Side-chain changes in a minibinder against bacterial arginine--tRNA ligase

Target sequence: MKLADLLDEALERARRLVAEKNPDMPADELEKLANAVGIGAVKYADLSKNRTTDYIFDWDNMLAFEGNTAPYMQYAYTRVLSVFRKADIDEQALASAPVIISEDREAQLAARLLQFEETLTVVAREGTPHVMCAYLYDVAGLFSGFYEHCPILSAENDAVRNSRLKLAQLTAKTLKLGLDTLGIETVERM

Starting binder, 65 residues: ERSYEELYLEFYSIMKNPDDDENDKKAEELEEELEEFKKNEDSSFIADLIELILALLERRRRRRQ

A model of the two together, with the target as the first chain:
Amino acid sequence: MKLADLLDEALERARRLVAEKNPDMPADELEKLANAVGIGAVKYADLSKNRTTDYIFDWDNMLAFEGNTAPYMQYAYTRVLSVFRKADIDEQALASAPVIISEDREAQLAARLLQFEETLTVVAREGTPHVMCAYLYDVAGLFSGFYEHCPILSAENDAVRNSRLKLAQLTAKTLKLGLDTLGIETVERM
Amino acid sequence: ERSYEELYLEFYSIMKNPDDDENDKKAEELEEELEEFKKNEDSSFIADLIELILALLERRRRRRQ
């Protein structure tokens, strides 16, 4: 199968998926979203494999909104952004608020976020983009667990709420930087 | 002269080596240096990571007491 035929099929499948999830989205926005999702999925499927691993073509896995895929990472990014759209954020108050780590889920997410620089160094030195893919997958999963068990917008007080907002904000920055390193576009809504 | 990234690496090394008795002293010295960096730079991704390390070190101190 030629690369152009592969990209055409990925874009068509992405178009159907995003149209189903966004029935009221304007056509020009929908096409931009479909391109970001489709191209991202093909890039990520190639980049996420170890160079010694056989490449097995699977459209359903490549375009899944779960698992080690670009659409899952793009979706995770939009979920974080959605938290900030729902919150009435005073950005100066947030910037000056301390991070307070108390829950195990908060610590696990924080510890993995800290490994971004080490991960990037390995990827750059060894030419192993699948290492970044695995890192981003771990971050997305740890954020999901944090989000489910550590309420952000309904936290017990402003100090806890602001600290968890900062963790979410740093998660979004990490996902965006990691996807940018892979040449994969982030989206704001899916 | 140390960059923000080199400062981050020193903090990261302290976090990864919890059993070194000199780590608390090193962290205090690095925190003074961090305050000078903050005067010259409003925010950055690296500064956010350093703040996260400080939060984890504080959690570790609380659990030792």

The site is a mostly helical surface of the ligase. Its nonpolar middle includes Ala110, Leu113, Leu114 and Leu170, bordered by Glu117, Glu118, Lys166, Lys173 and a loop carrying Val99 and Ile101. The binder faces it with helices 1 and 3. Below, residues numbered up to 65 are the binder's, and higher numbers are the target's. All structures and changes in binding come from computation, not experiment.

The first variant, I46P, is a better predicted binder than the start. Ile46 in helix 3 packs against target Glu117, whereas proline makes no steady contact. Elsewhere, Phe11 gains Leu114 and Leu52 gains Val99, while Tyr8 loses its backbone hydrogen bond to Leu114. These mixed shifts do not clearly explain the improvement. This becomes the current lead.

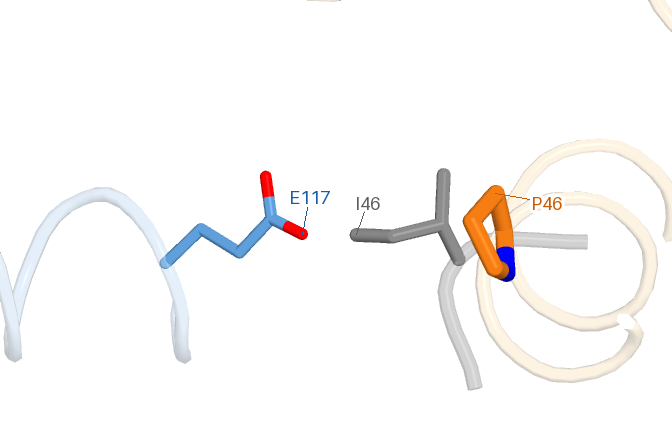
I46P beside target Glu117, with the old side chain gray, the new one orange and target residues blue. The close-ups each come from a single predicted structure, whose polar contacts are dashed; some don't hold up in repeat predictions, and the text doesn't count them.

Y8E/F45Y/A55L is a far poorer predicted binder, with no reliable placement on the target. In the lead, Tyr8 only grazes the surface, Phe45 packs on Lys173 and Leu177, and Ala55 fits against Val99 and Ile101. Added charge, a new hydroxyl or crowding at the loop could each be responsible.

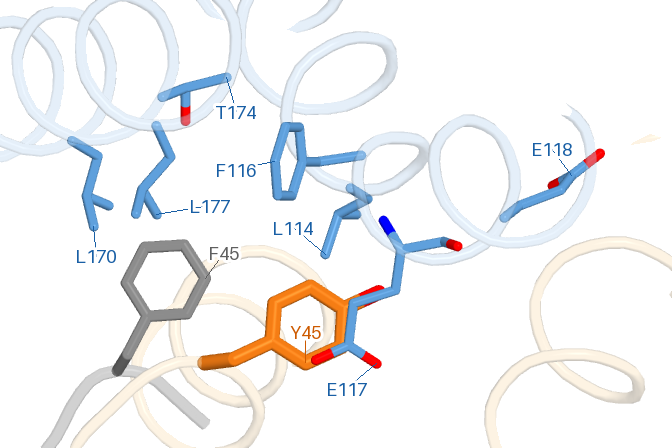
F45Y, overlaid on the earlier design's pose, near target Phe116, Leu170, Thr174 and Leu177.

L52A also makes a much poorer predicted binder. Leu52, in helix 3, nestles among target Val99, Ala110, Leu113, Leu114 and Leu170, and alanine reaches only Leu114. Shortening the side chain probably leaves this hydrophobic hollow unfilled.

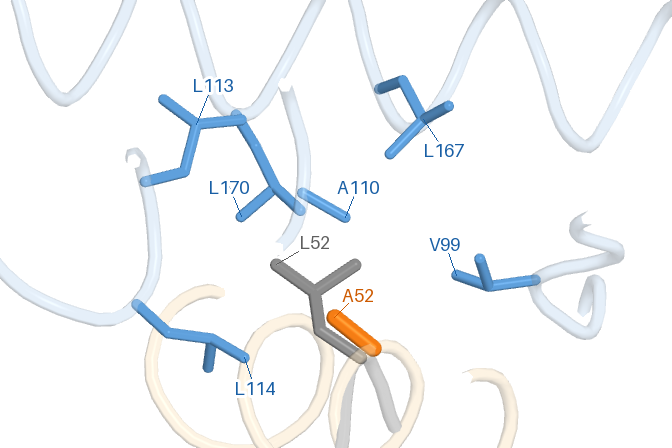
L52A among target Val99, Ala110, Leu113, Leu114 and Leu170.

With R62M, predicted binding is essentially unchanged. Arg62, at the end of helix 3, hydrogen-bonds to the backbone of target Ile101, while methionine finds no lasting partner. That peripheral bond seems dispensable, but the lead keeps arginine.

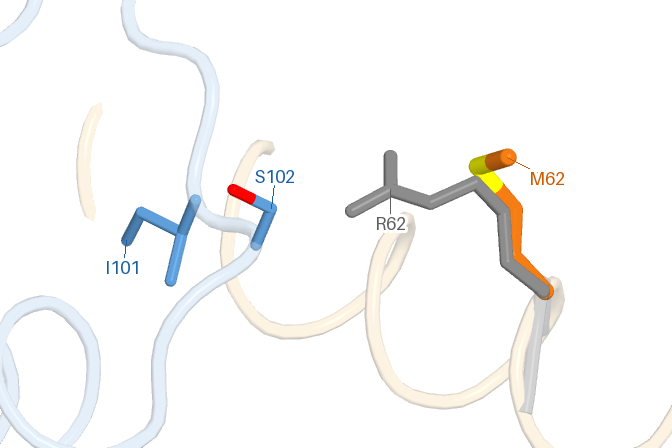
R62M near target Ile101 and Ser102.

E5I/L9R/Y12E gives a better predicted binder. None of the three original helix 1 residues holds a steady contact in the lead. Now Ile5 packs on target Glu117, Arg9 brushes Glu118, and Glu12 sits near the like charge of Glu118. Nonpolar packing and a complementary arginine may outweigh that repulsion, though no mutation can be credited alone. All three pass into the current lead.

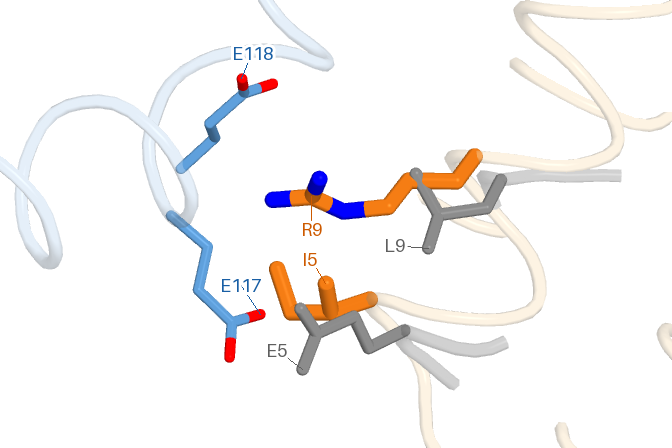
E5I and L9R beside target Glu117 and Glu118.

The F11I variant is a far poorer predicted binder. Phe11 reaches from helix 1 onto target Leu114, and the shorter, beta-branched isoleucine does not. Ile5 also loses Glu117, and Phe45 loses Lys173 and Leu177, suggesting that position 11 helps seat both helices.

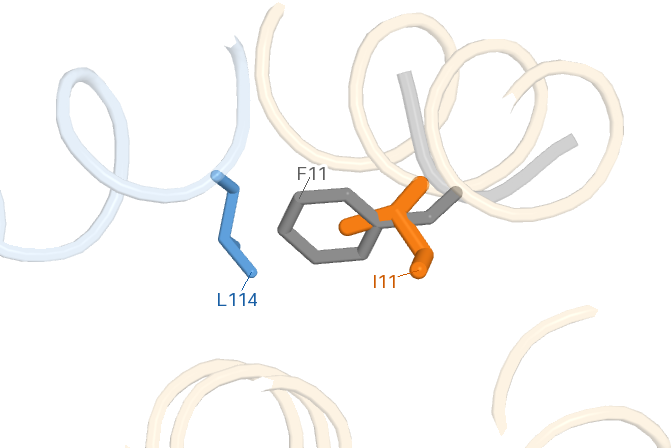
F11I next to target Leu114.

Y4W/L52S/R63A yields a much poorer predicted binder and no dependable complex. It replaces Tyr4, which hydrogen-bonds to the Leu114 backbone and packs on Glu117, and Arg63, which hardly reaches Asp104. It also puts a small polar residue in the hydrophobic hollow. Given L52A, the serine is a likely cause, although it is not isolated.

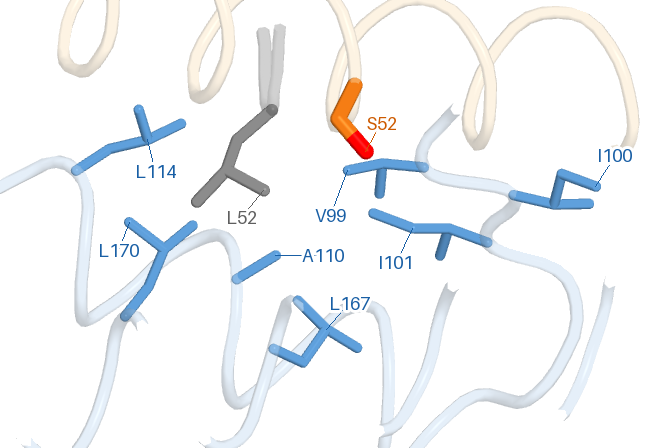
L52S, overlaid on the earlier design's pose, near target Val99, Ala110, Leu114 and Leu170.

A47K is neither a better nor a poorer predicted binder. Position 47 lies in helix 3, but neither alanine nor lysine engages the target, which probably explains the tolerance. Alanine stays.

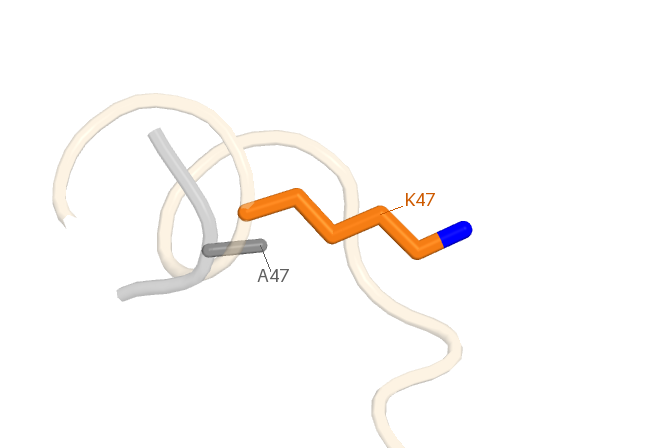
A47K, with no target residue close enough to draw.

L52D is a far poorer predicted binder, for which no credible pose emerges. Aspartate replaces the leucine packed against target Ala110, Leu113, Leu114 and Leu170. Burying a carboxylate there would strip away its water without supplying a charged partner.

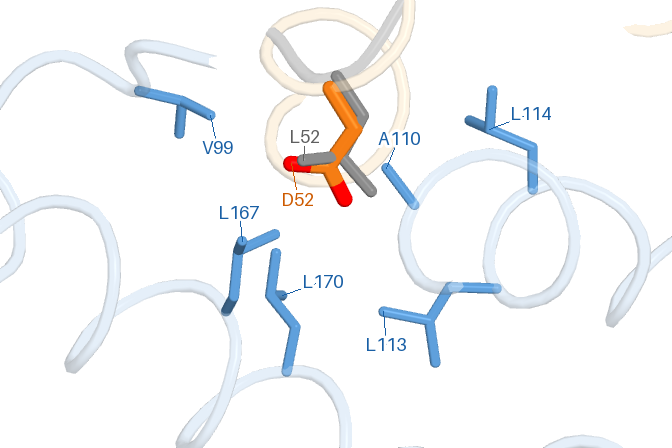
L52D, overlaid on the earlier design's pose, among target Ala110, Leu113, Leu114 and Leu170.

F11M leaves predicted binding about level. Methionine only skims target Leu114, where phenylalanine packs, and Tyr8 picks up Gln115. Since isoleucine fares so much worse, length and flexibility may matter here more than aromaticity. Phe11 is retained.

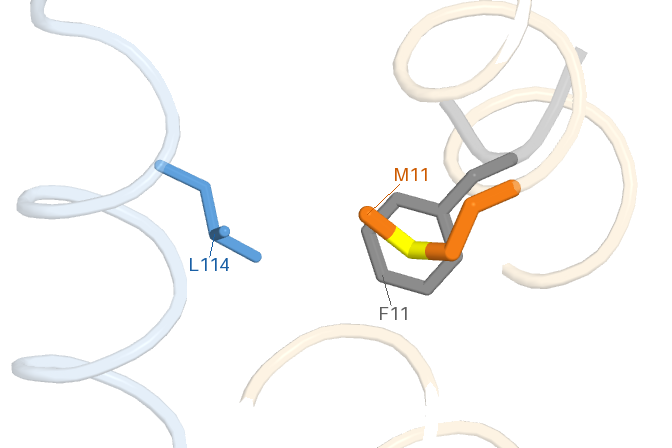
F11M next to target Leu114.

P46I, which undoes the first mutation, is a better predicted binder and becomes the current lead. Ile46 again packs on target Glu117, where proline has no steady contact. Tyr8 also gains Gln115, Phe45 gains Thr174 and Leu52 gains Leu167. Both directions of this swap have helped, so the preference may depend on the changed helix 1, whose Ile5 also meets Glu117.

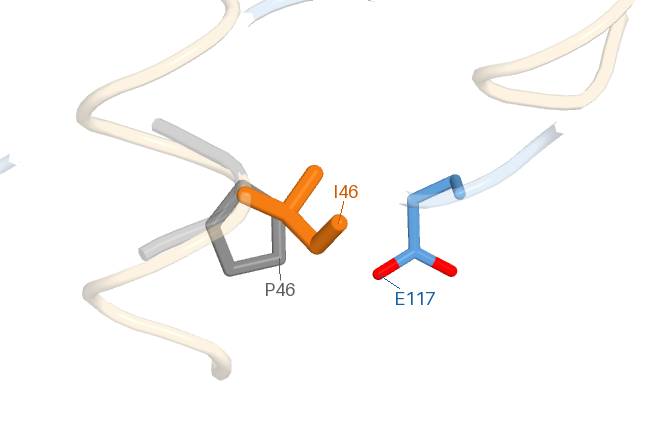
P46I beside target Glu117.

E51F is a poorer predicted binder. Glu51 in helix 3 packs on target Val99, hydrogen-bonds to its backbone and forms a salt bridge with Lys166. Phenylalanine spreads over Ser96 through Val99 and Lys166 but can make neither polar interaction, and Tyr4 and Ile5 lose their contacts. Broader packing apparently does not make up the difference.

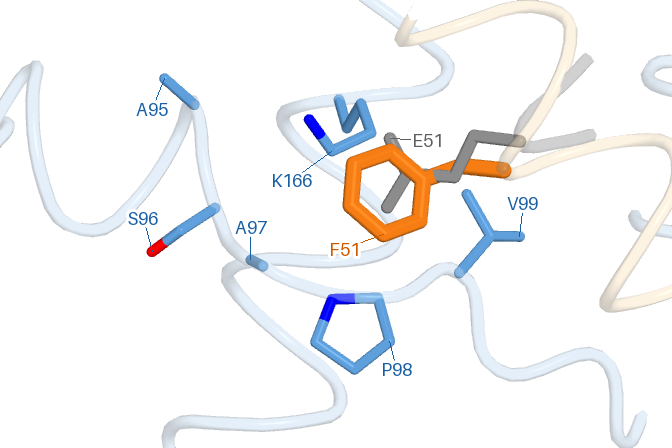
E51F against target Ala95 through Val99 and Lys166.

Y4M/F45Q/R59I produces a far poorer predicted binder. Met4 loses the tyrosine's hold on Leu114 and Glu117, and Gln45 leaves the patch of Phe116, Leu170, Lys173, Thr174 and Leu177. Ile59 still packs on Ile101 but lacks the arginine's salt bridge to Asp104 and hydrogen bond to the Ser102 backbone. With three regions weakened together, the cost cannot be apportioned.

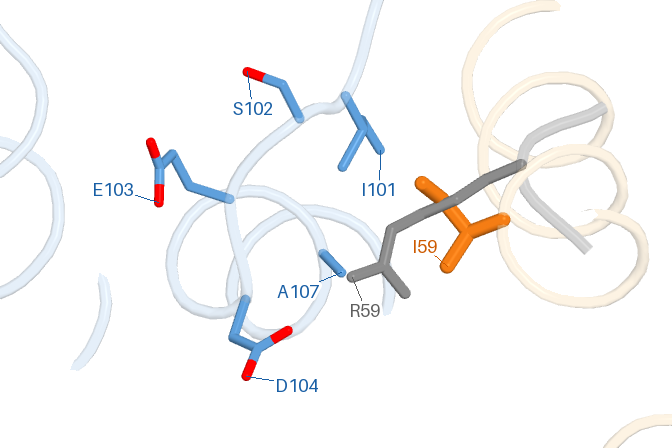
R59I near target Ile101, Ser102, Asp104 and Ala107.

As a predicted binder, Y8F is on a par with the lead. The helix 1 ring still packs on target Leu114 and Gln115, losing the hydrogen bond to Gln115. The hydroxyl therefore seems to add little, and Tyr8 remains.

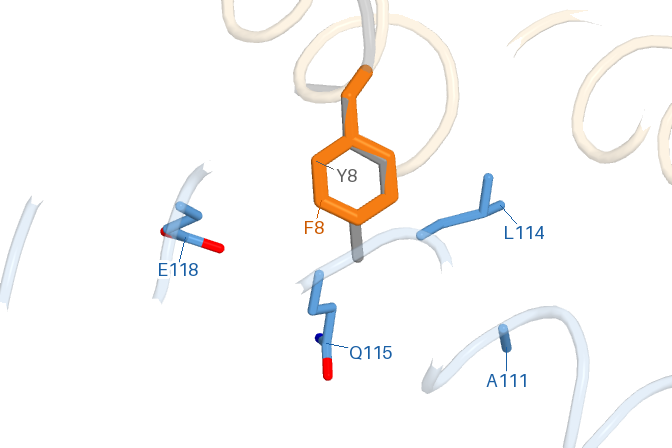
Y8F near target Ala111, Leu114, Gln115 and Glu118.

Y4D/F45S/E51M is a much poorer predicted binder. Asp4 and Ser45 keep none of the aromatic residues' steady contacts, and aspartate may be repelled by target Glu117. Met51 packs on Val99 and Lys166 but, like phenylalanine, forfeits the hydrogen bond and salt bridge. Any of these losses could contribute.

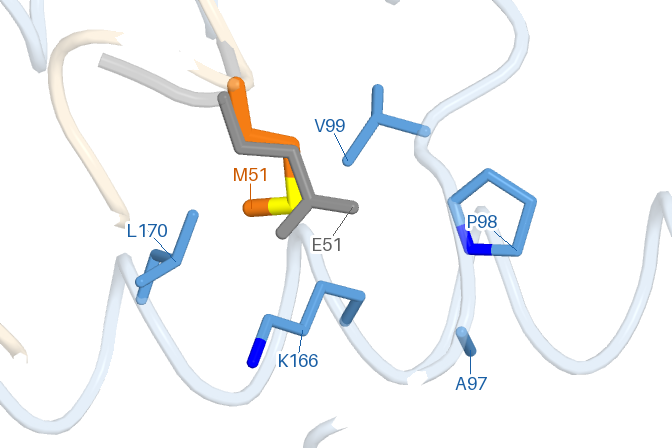
E51M near target Pro98, Val99 and Lys166.

Y4K/E51I/L52I likewise gives a far poorer predicted binder. Lys4 makes only glancing contact with target Glu117 despite its opposite charge, and lacks the tyrosine's backbone bond. Ile51 packs on Pro98 and Val99 without the glutamate's polar links, while Ile52 keeps most of leucine's neighbors but misses Leu113. Ile5 and Tyr8 lose contacts too, so the result does not show whether isoleucine alone would suit position 52.

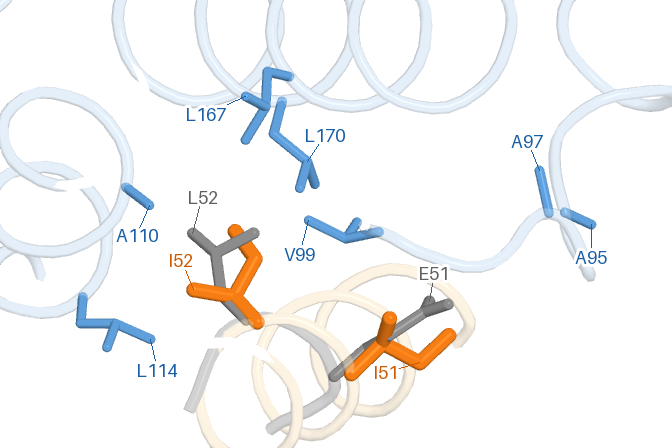
L52I and E51I near target Val99, Ala110, Leu114, Leu167 and Leu170.

R9Y makes no appreciable difference to predicted binding. Arg9, which forms a salt bridge with target Glu118 in the current lead, gives way to a tyrosine that hydrogen-bonds to and packs on the same residue. The two interactions appear interchangeable, and arginine is kept.

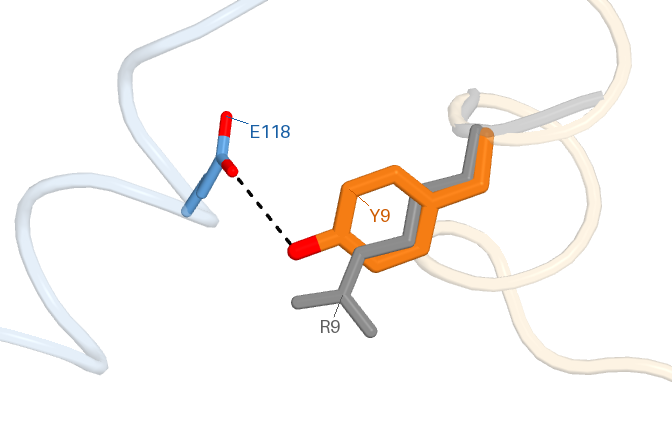
R9Y beside target Glu118.

The best design overall carries E5I/L9R/Y12E, with Ile46 restored. It is a far better predicted binder than the start, and its interface is modelled with confidence.

Final binder: ERSYIELYREFESIMKNPDDDENDKKAEELEEELEEFKKNEDSSFIADLIELILALLERRRRRRQ

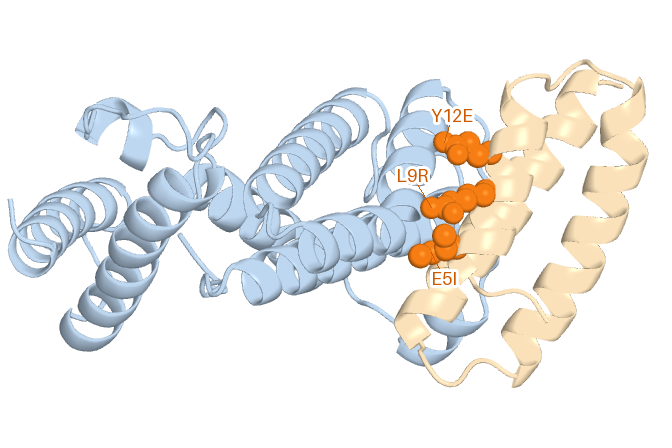
The final complex, with the target pale blue, the binder pale orange and side chains that differ from the start as orange spheres.

For this target, the predictions favor a hydrophobic core around Leu114 and Leu170, ringed by matched polar groups. The clearest preferences are leucine at binder position 52, a long nonpolar residue such as phenylalanine or methionine at 11, and glutamate at 51 to meet Val99 and Lys166. Leu49, Ile53 and Leu56 extend the core in the model but were never varied. Tyr4, Phe45, Ala55 and Arg59 are worth keeping, although the evidence comes only from combined mutations.

At the acidic edge, the predictions favor Ile5 and Ile46 together against Glu117, arginine or tyrosine at 9 for Glu118, and an aromatic ring at 8. Positions 47 and 62 appear permissive. The changes they disfavor are small or charged residues at 52, isoleucine at 11, and trading the polar interactions of Glu51 for nonpolar bulk.